Researcher: The target is a ferrous iron transporter FeoA-like domain-containing protein from Bacteroidota.

Target sequence: MEATADLLLQGEKAKITGLEDGQFSQKLAEMGCVPGTEIIRLYQSSRGSCIAYRIDTYLLGLRKEEARMIKVMPFVPDPLPENTV

Starting nanobody: QVQLVESVGGLVQPGDSLRLSCAASGPVSRIGLMAWFRQVPGKEREFVSHILRDGSTAYADSVEGRFTISRDSAKRTVYLQMNTLAPEDTAAYYCAAWERLSPNDWWLFRLLSWGQGTLVTVSS

Modeller: Every structure here is predicted, and every outcome rests on a computed interface score rather than a measurement.

Researcher: Numbering sequentially along each chain, what do the binder replacements L108→Y and R110→H in CDR3 do?

Modeller: The mutant is superior by the score and becomes the running best. Y108 keeps leucine's contacts with target M31, Y58 and L60, and adds a hydrogen bond to the M31 backbone. H110 stays against target Y58 and hydrogen-bonds to T57. Either new bond could contribute.

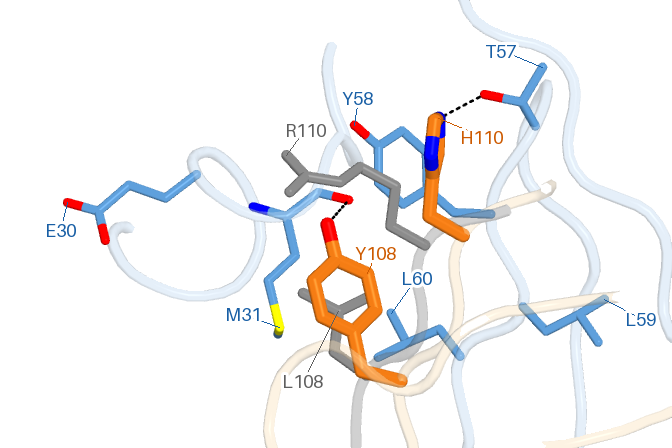
L108→Y and R110→H near target M31, T57, Y58 and L60, with old side chains gray, new ones orange and target residues blue. These views use one predicted model apiece and draw its polar contacts as dashes; the text counts only contacts that most of the models share.

Researcher: Building on that, what about A58→F in CDR2, with W98→I and Y108→W in CDR3?

Modeller: Far inferior by the score. Alanine lay against target Y43, and W98 covered target T57, Y58 and L59. The mutant cannot be placed reliably, so the cause is unclear.

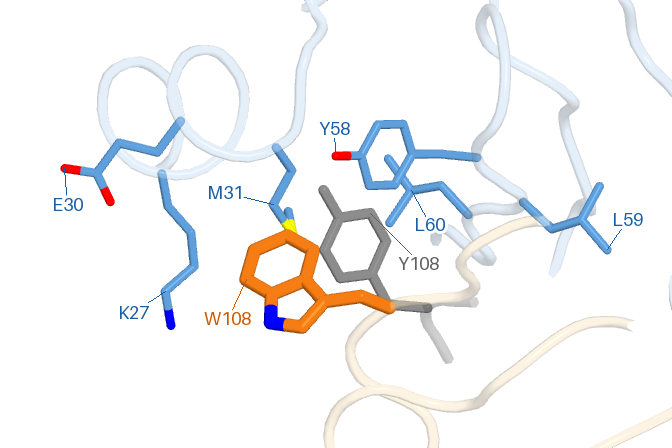
Y108→W, overlaid on the earlier pose, near target M31, Y58 and L60.

Researcher: And Y59→K in CDR2, with W98→F and L111→K in CDR3?

Modeller: The score is about level, so the running best stays. Binder Y59 only grazed target Y43, and lysine makes no lasting contact. F98 retains just target L59, while K111 preserves the contact and backbone hydrogen bond with target T57. Tryptophan's extra reach at 98 seems dispensable.

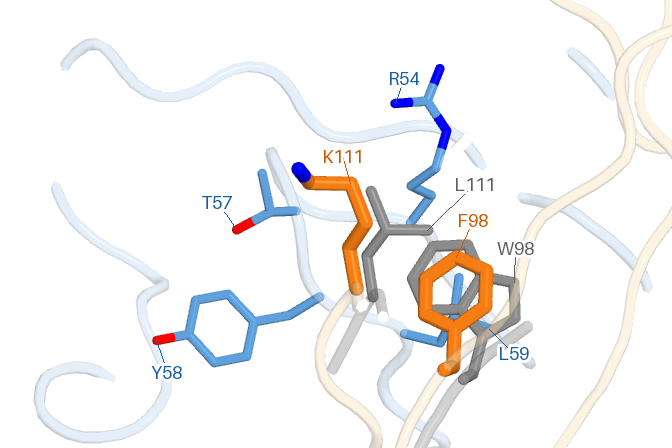
W98→F and L111→K beside target T57, Y58 and L59.

Researcher: What happens with W106→Y and F109→L, both in CDR3?

Modeller: That mutant is far inferior. W106 lay against target K27, M31, L62 and E66, whereas tyrosine touches C50 instead. L109 keeps the contact and backbone bond with target L59, so suspicion falls on losing tryptophan's broad ring against the helices.

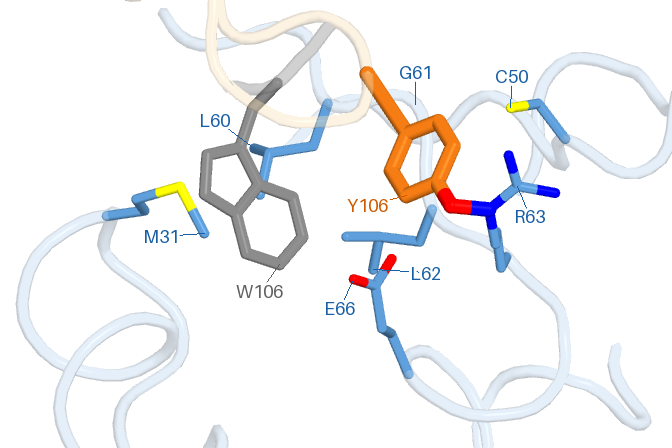
W106→Y among target M31, C50, L62 and E66.

Researcher: How about W98→E, Y108→W and H110→P?

Modeller: By the score, far inferior, and no dependable arrangement emerges. Glutamate brings charge to a position beside greasy target L59, and positions 108 and 110 give up their hydrogen-bonding hydroxyl and imidazole. Any of these could matter.

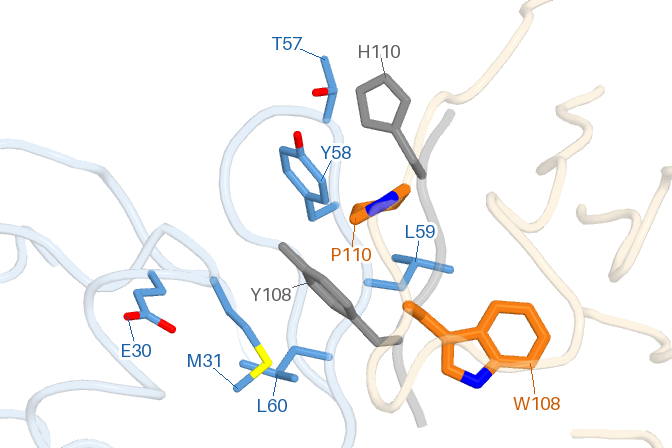
Y108→W and H110→P, overlaid on the earlier pose, near target M31, T57 and Y58.

Researcher: Suppose we take A58→Y, W98→I and Y108→L.

Modeller: The result is far inferior, with an uncertain binding position. Leucine at 108 touched target M31, Y58 and L60 in the starting design, so I suspect the replacements facing target Y43 and L59 more.

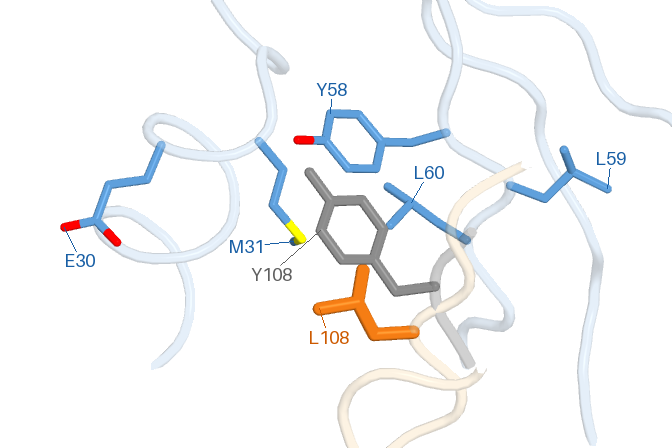
Y108→L near target M31, Y58 and L60.

Researcher: What do L101→T and L111→A do in CDR3?

Modeller: They leave the score far inferior. T101 loses leucine's contact with target Y58, and A111 keeps its backbone bond to target T57 but no longer nestles against it. The hydrogen bonds from binder Y108 and H110 also disappear. Shorter side chains may leave the loop poorly supported.

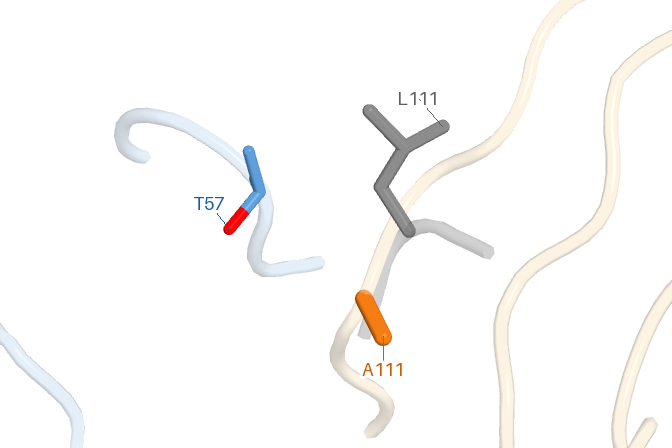
L111→A beside target T57.

Researcher: And F109→V with L111→Y?

Modeller: Far inferior, with no trustworthy placement. The original residues bond backbone to backbone with target L59 and T57, much like neighbouring sheet strands. New side chains could disturb that pairing indirectly, though that is conjecture.

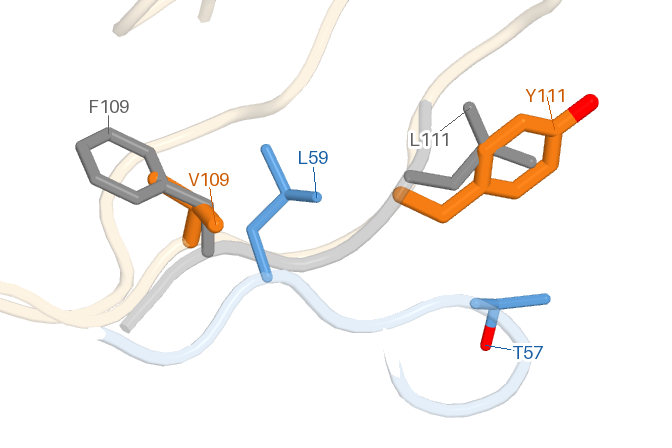
F109→V and L111→Y, overlaid on the earlier pose, beside target T57 and L59.

Researcher: What about A58→S, Y108→D and L111→Q?

Modeller: This mutant scores as far inferior, and its docking is unresolved. All three positions, previously touching target Y43, M31 and T57 respectively, become more polar. Aspartate beside target M31 and L60 looks especially costly, since burying a charge means stripping away its water.

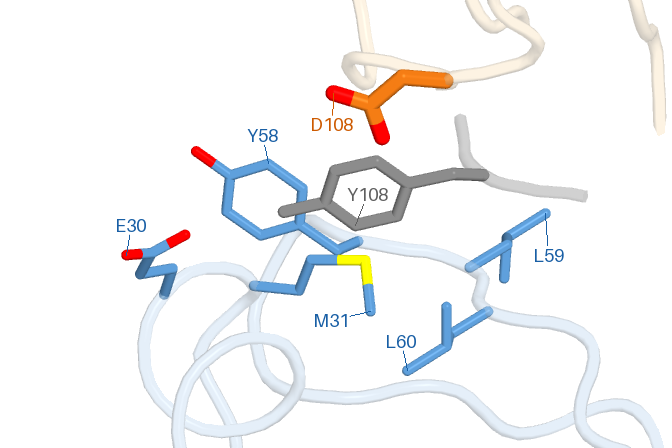
Y108→D, overlaid on the earlier pose, near target M31, Y58 and L60.

Researcher: How does H50→I in CDR2 fare with W106→P and Y108→E?

Modeller: It is far inferior by the score. I50 loses histidine's contact and hydrogen bond with target Y43, and P106 merely brushes the surface tryptophan covered. E108 still meets target M31 and L60 but loses Y58 and the bond to M31. Losing so much aromatic surface plausibly hurts.

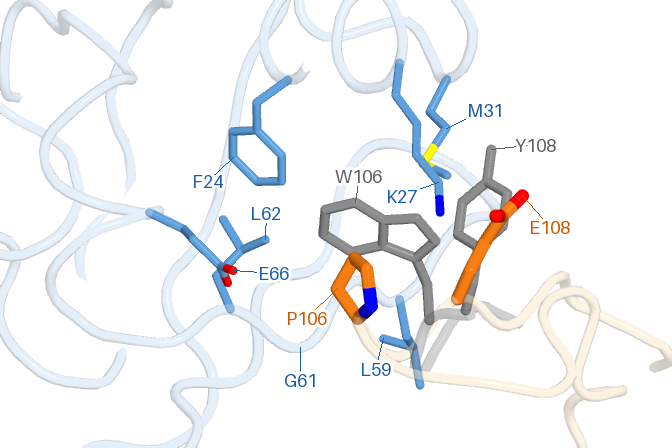
W106→P and Y108→E near target K27, M31, L62 and E66.

Researcher: And W106→E with Y108→F?

Modeller: Inferior by the score. E106 forms a salt bridge with target K27 but gives up M31, L62 and E66. F108, lacking the hydroxyl, loses the bond to target M31, and also the L60 contact. The charge pair apparently cannot cover the combined losses.

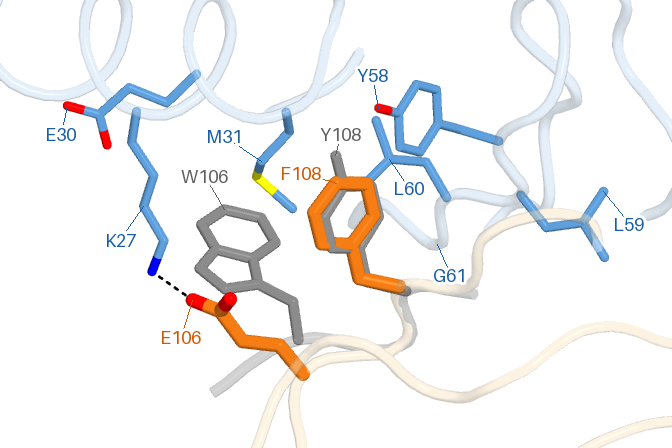
W106→E and Y108→F near target K27, M31, Y58 and L60.

Researcher: What of L33→M in CDR1 with L101→D?

Modeller: The score comes out far inferior, and the complex is too uncertain to read. These leucines touched target L59 and Y58 respectively. Methionine remains hydrophobic, making aspartate the likelier culprit.

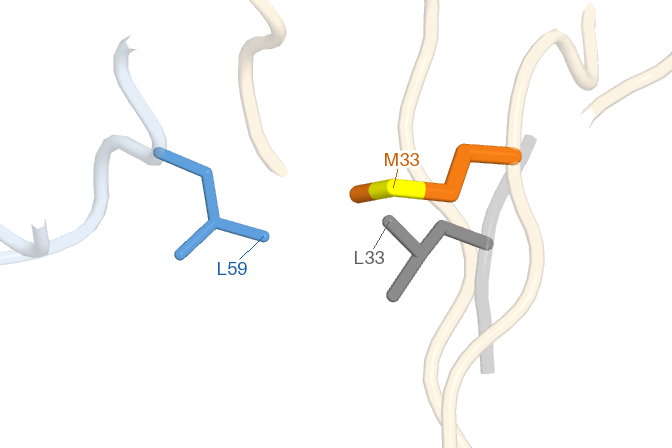
L33→M beside target L59.

Researcher: Take H50→N, A58→Y and F109→R.

Modeller: That combination is far inferior and has no reliable fit. It alters two neighbours of target Y43 and puts a charge beside target L59, so blame cannot be assigned.

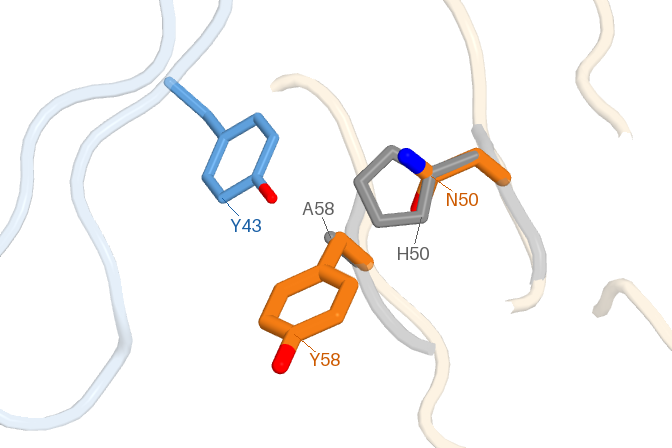
H50→N and A58→Y, overlaid on the earlier pose, around target Y43.

Researcher: What about Y108→E and F109→M?

Modeller: Far inferior by the score, with the binder's position in doubt. The aromatic rings that met target M31, Y58, L59 and L60 are gone, and an acid probably suits this largely nonpolar patch poorly.

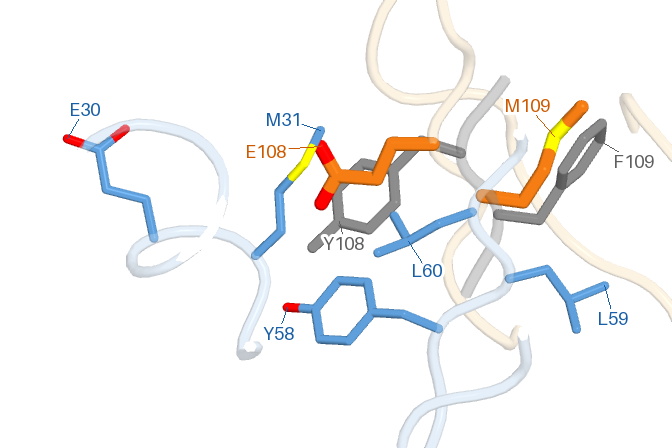
Y108→E and F109→M near target M31, Y58, L59 and L60.

Researcher: And H50→V, W98→Y and H110→K?

Modeller: This mutant is superior by the score and takes over as the running best. V50 still touches target Y43, Y98 keeps L59, and K110 keeps Y58, while binder W107 gains target A52. Both histidine hydrogen bonds vanish, so they seem unnecessary, but the contacts do not really explain the gain.

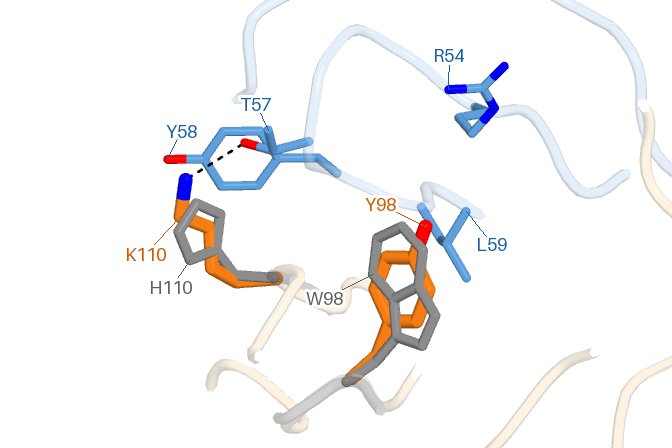
W98→Y and H110→K beside target T57, Y58 and L59.

Researcher: From there, what do W107→F, Y108→L and K110→I in CDR3 give?

Modeller: An inferior score. F107 keeps its backbone bond to target G61 and picks up C50, but loses A52, L59 and L60. L108 cannot hydrogen-bond to the target M31 backbone as tyrosine did. I110 adds contact with target T57, seemingly too little to compensate.

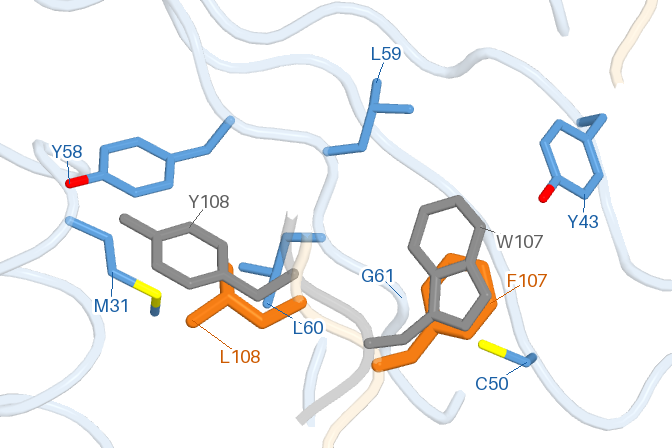
W107→F and Y108→L near target M31, C50, L59, L60 and G61.

Researcher: How about F109→I, K110→W and L111→Y?

Modeller: By the score it is far inferior, and no convincing complex forms in the prediction. This stretch ran along target T57, Y58 and L59, and the added bulk may hinder its backbone pairing.

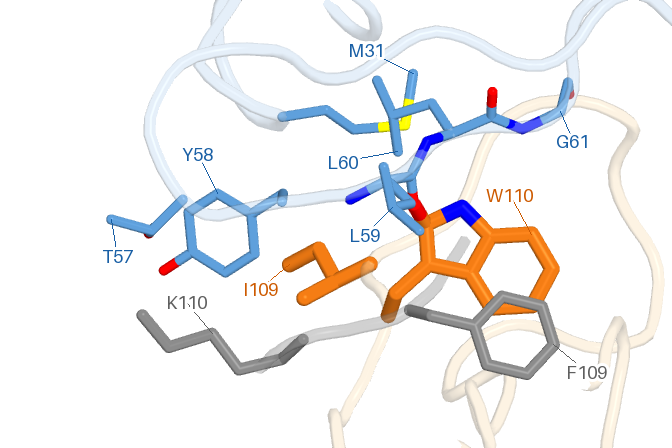
F109→I and K110→W near target T57, Y58 and L59.

Researcher: What happens with A58→E, plus P103→A and N104→G in CDR3?

Modeller: The mutant is superior and is now the running best. Binder E58 keeps alanine's contact with target Y43 and reaches loop residues S45 and S46, hydrogen-bonding to the S46 side chain and backbone. A103 gains only a faint touch on target K27 and M31, while G104 loses asparagine's K27 contact. A carboxylate suits that polar loop, although altered CDR3 flexibility could also contribute.

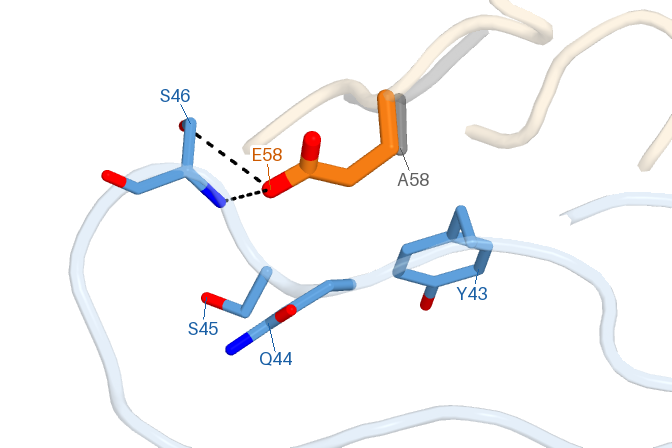
A58→E beside target Y43, S45 and S46.

Researcher: And on that background, W107→R, F109→Q and K110→Y?

Modeller: Far inferior by the score, without a credible placement. W107 lay against target A52, L59, L60 and G61, a nonpolar surface that arginine probably suits poorly, but its effect cannot be separated from the others.

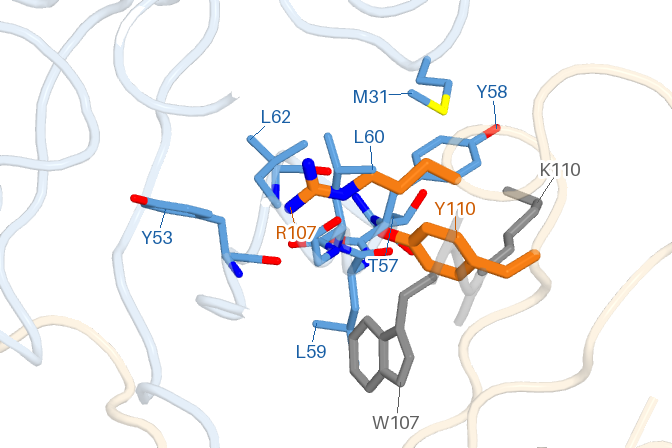
W107→R and K110→Y, overlaid on the earlier pose, near target Y58, L59, L60 and G61.

Researcher: Which design is best overall?

Modeller: The one carrying H50→V, A58→E, W98→Y, P103→A, N104→G, L108→Y and R110→K. It is far superior to the start by the score, and its predicted interface is confident.

Final sequence: QVQLVESVGGLVQPGDSLRLSCAASGPVSRIGLMAWFRQVPGKEREFVSVILRDGSTEYADSVEGRFTISRDSAKRTVYLQMNTLAPEDTAAYYCAAYERLSAGDWWYFKLLSWGQGTLVTVSS

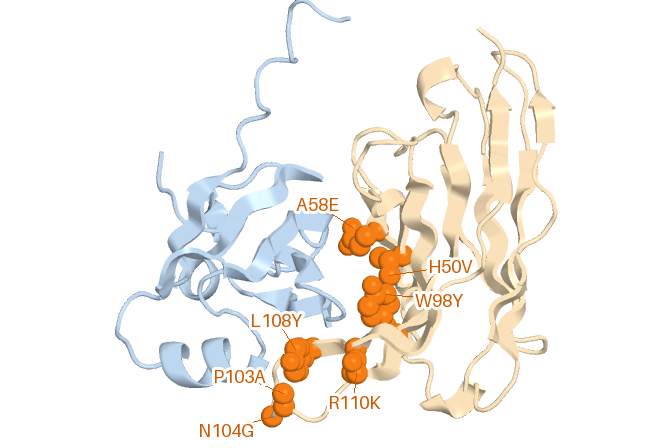
The final complex, with the target pale blue, the binder pale orange and side chains differing from the start as orange spheres.

Researcher: So what does this target want from a binder?

Modeller: The predictions favor a CDR3 whose backbone pairs with target G61, L59 and T57 through binder W107, F109 and L111. They favor large aromatics alongside: W106 against the helical face around target K27 and M31, W107 over target A52 and L60, and Y108 bonding to the target M31 backbone.

Around that core, they favor leucines at binder 33 and 101, an aromatic at 98, and glutamate at 58 reaching target S46. Binder 110 accepts arginine, histidine or lysine, and 111 tolerates lysine. Framework contacts persist, including binder F47 with target L42 and Y43, and binder E44's salt bridge with target K13.

They disfavor shrinking the tryptophans at 106 and 107, putting acids at 101 or 108, and placing bulky aromatics at binder 58 or 111. Because the replacements come in groups, these preferences for individual positions remain inferences.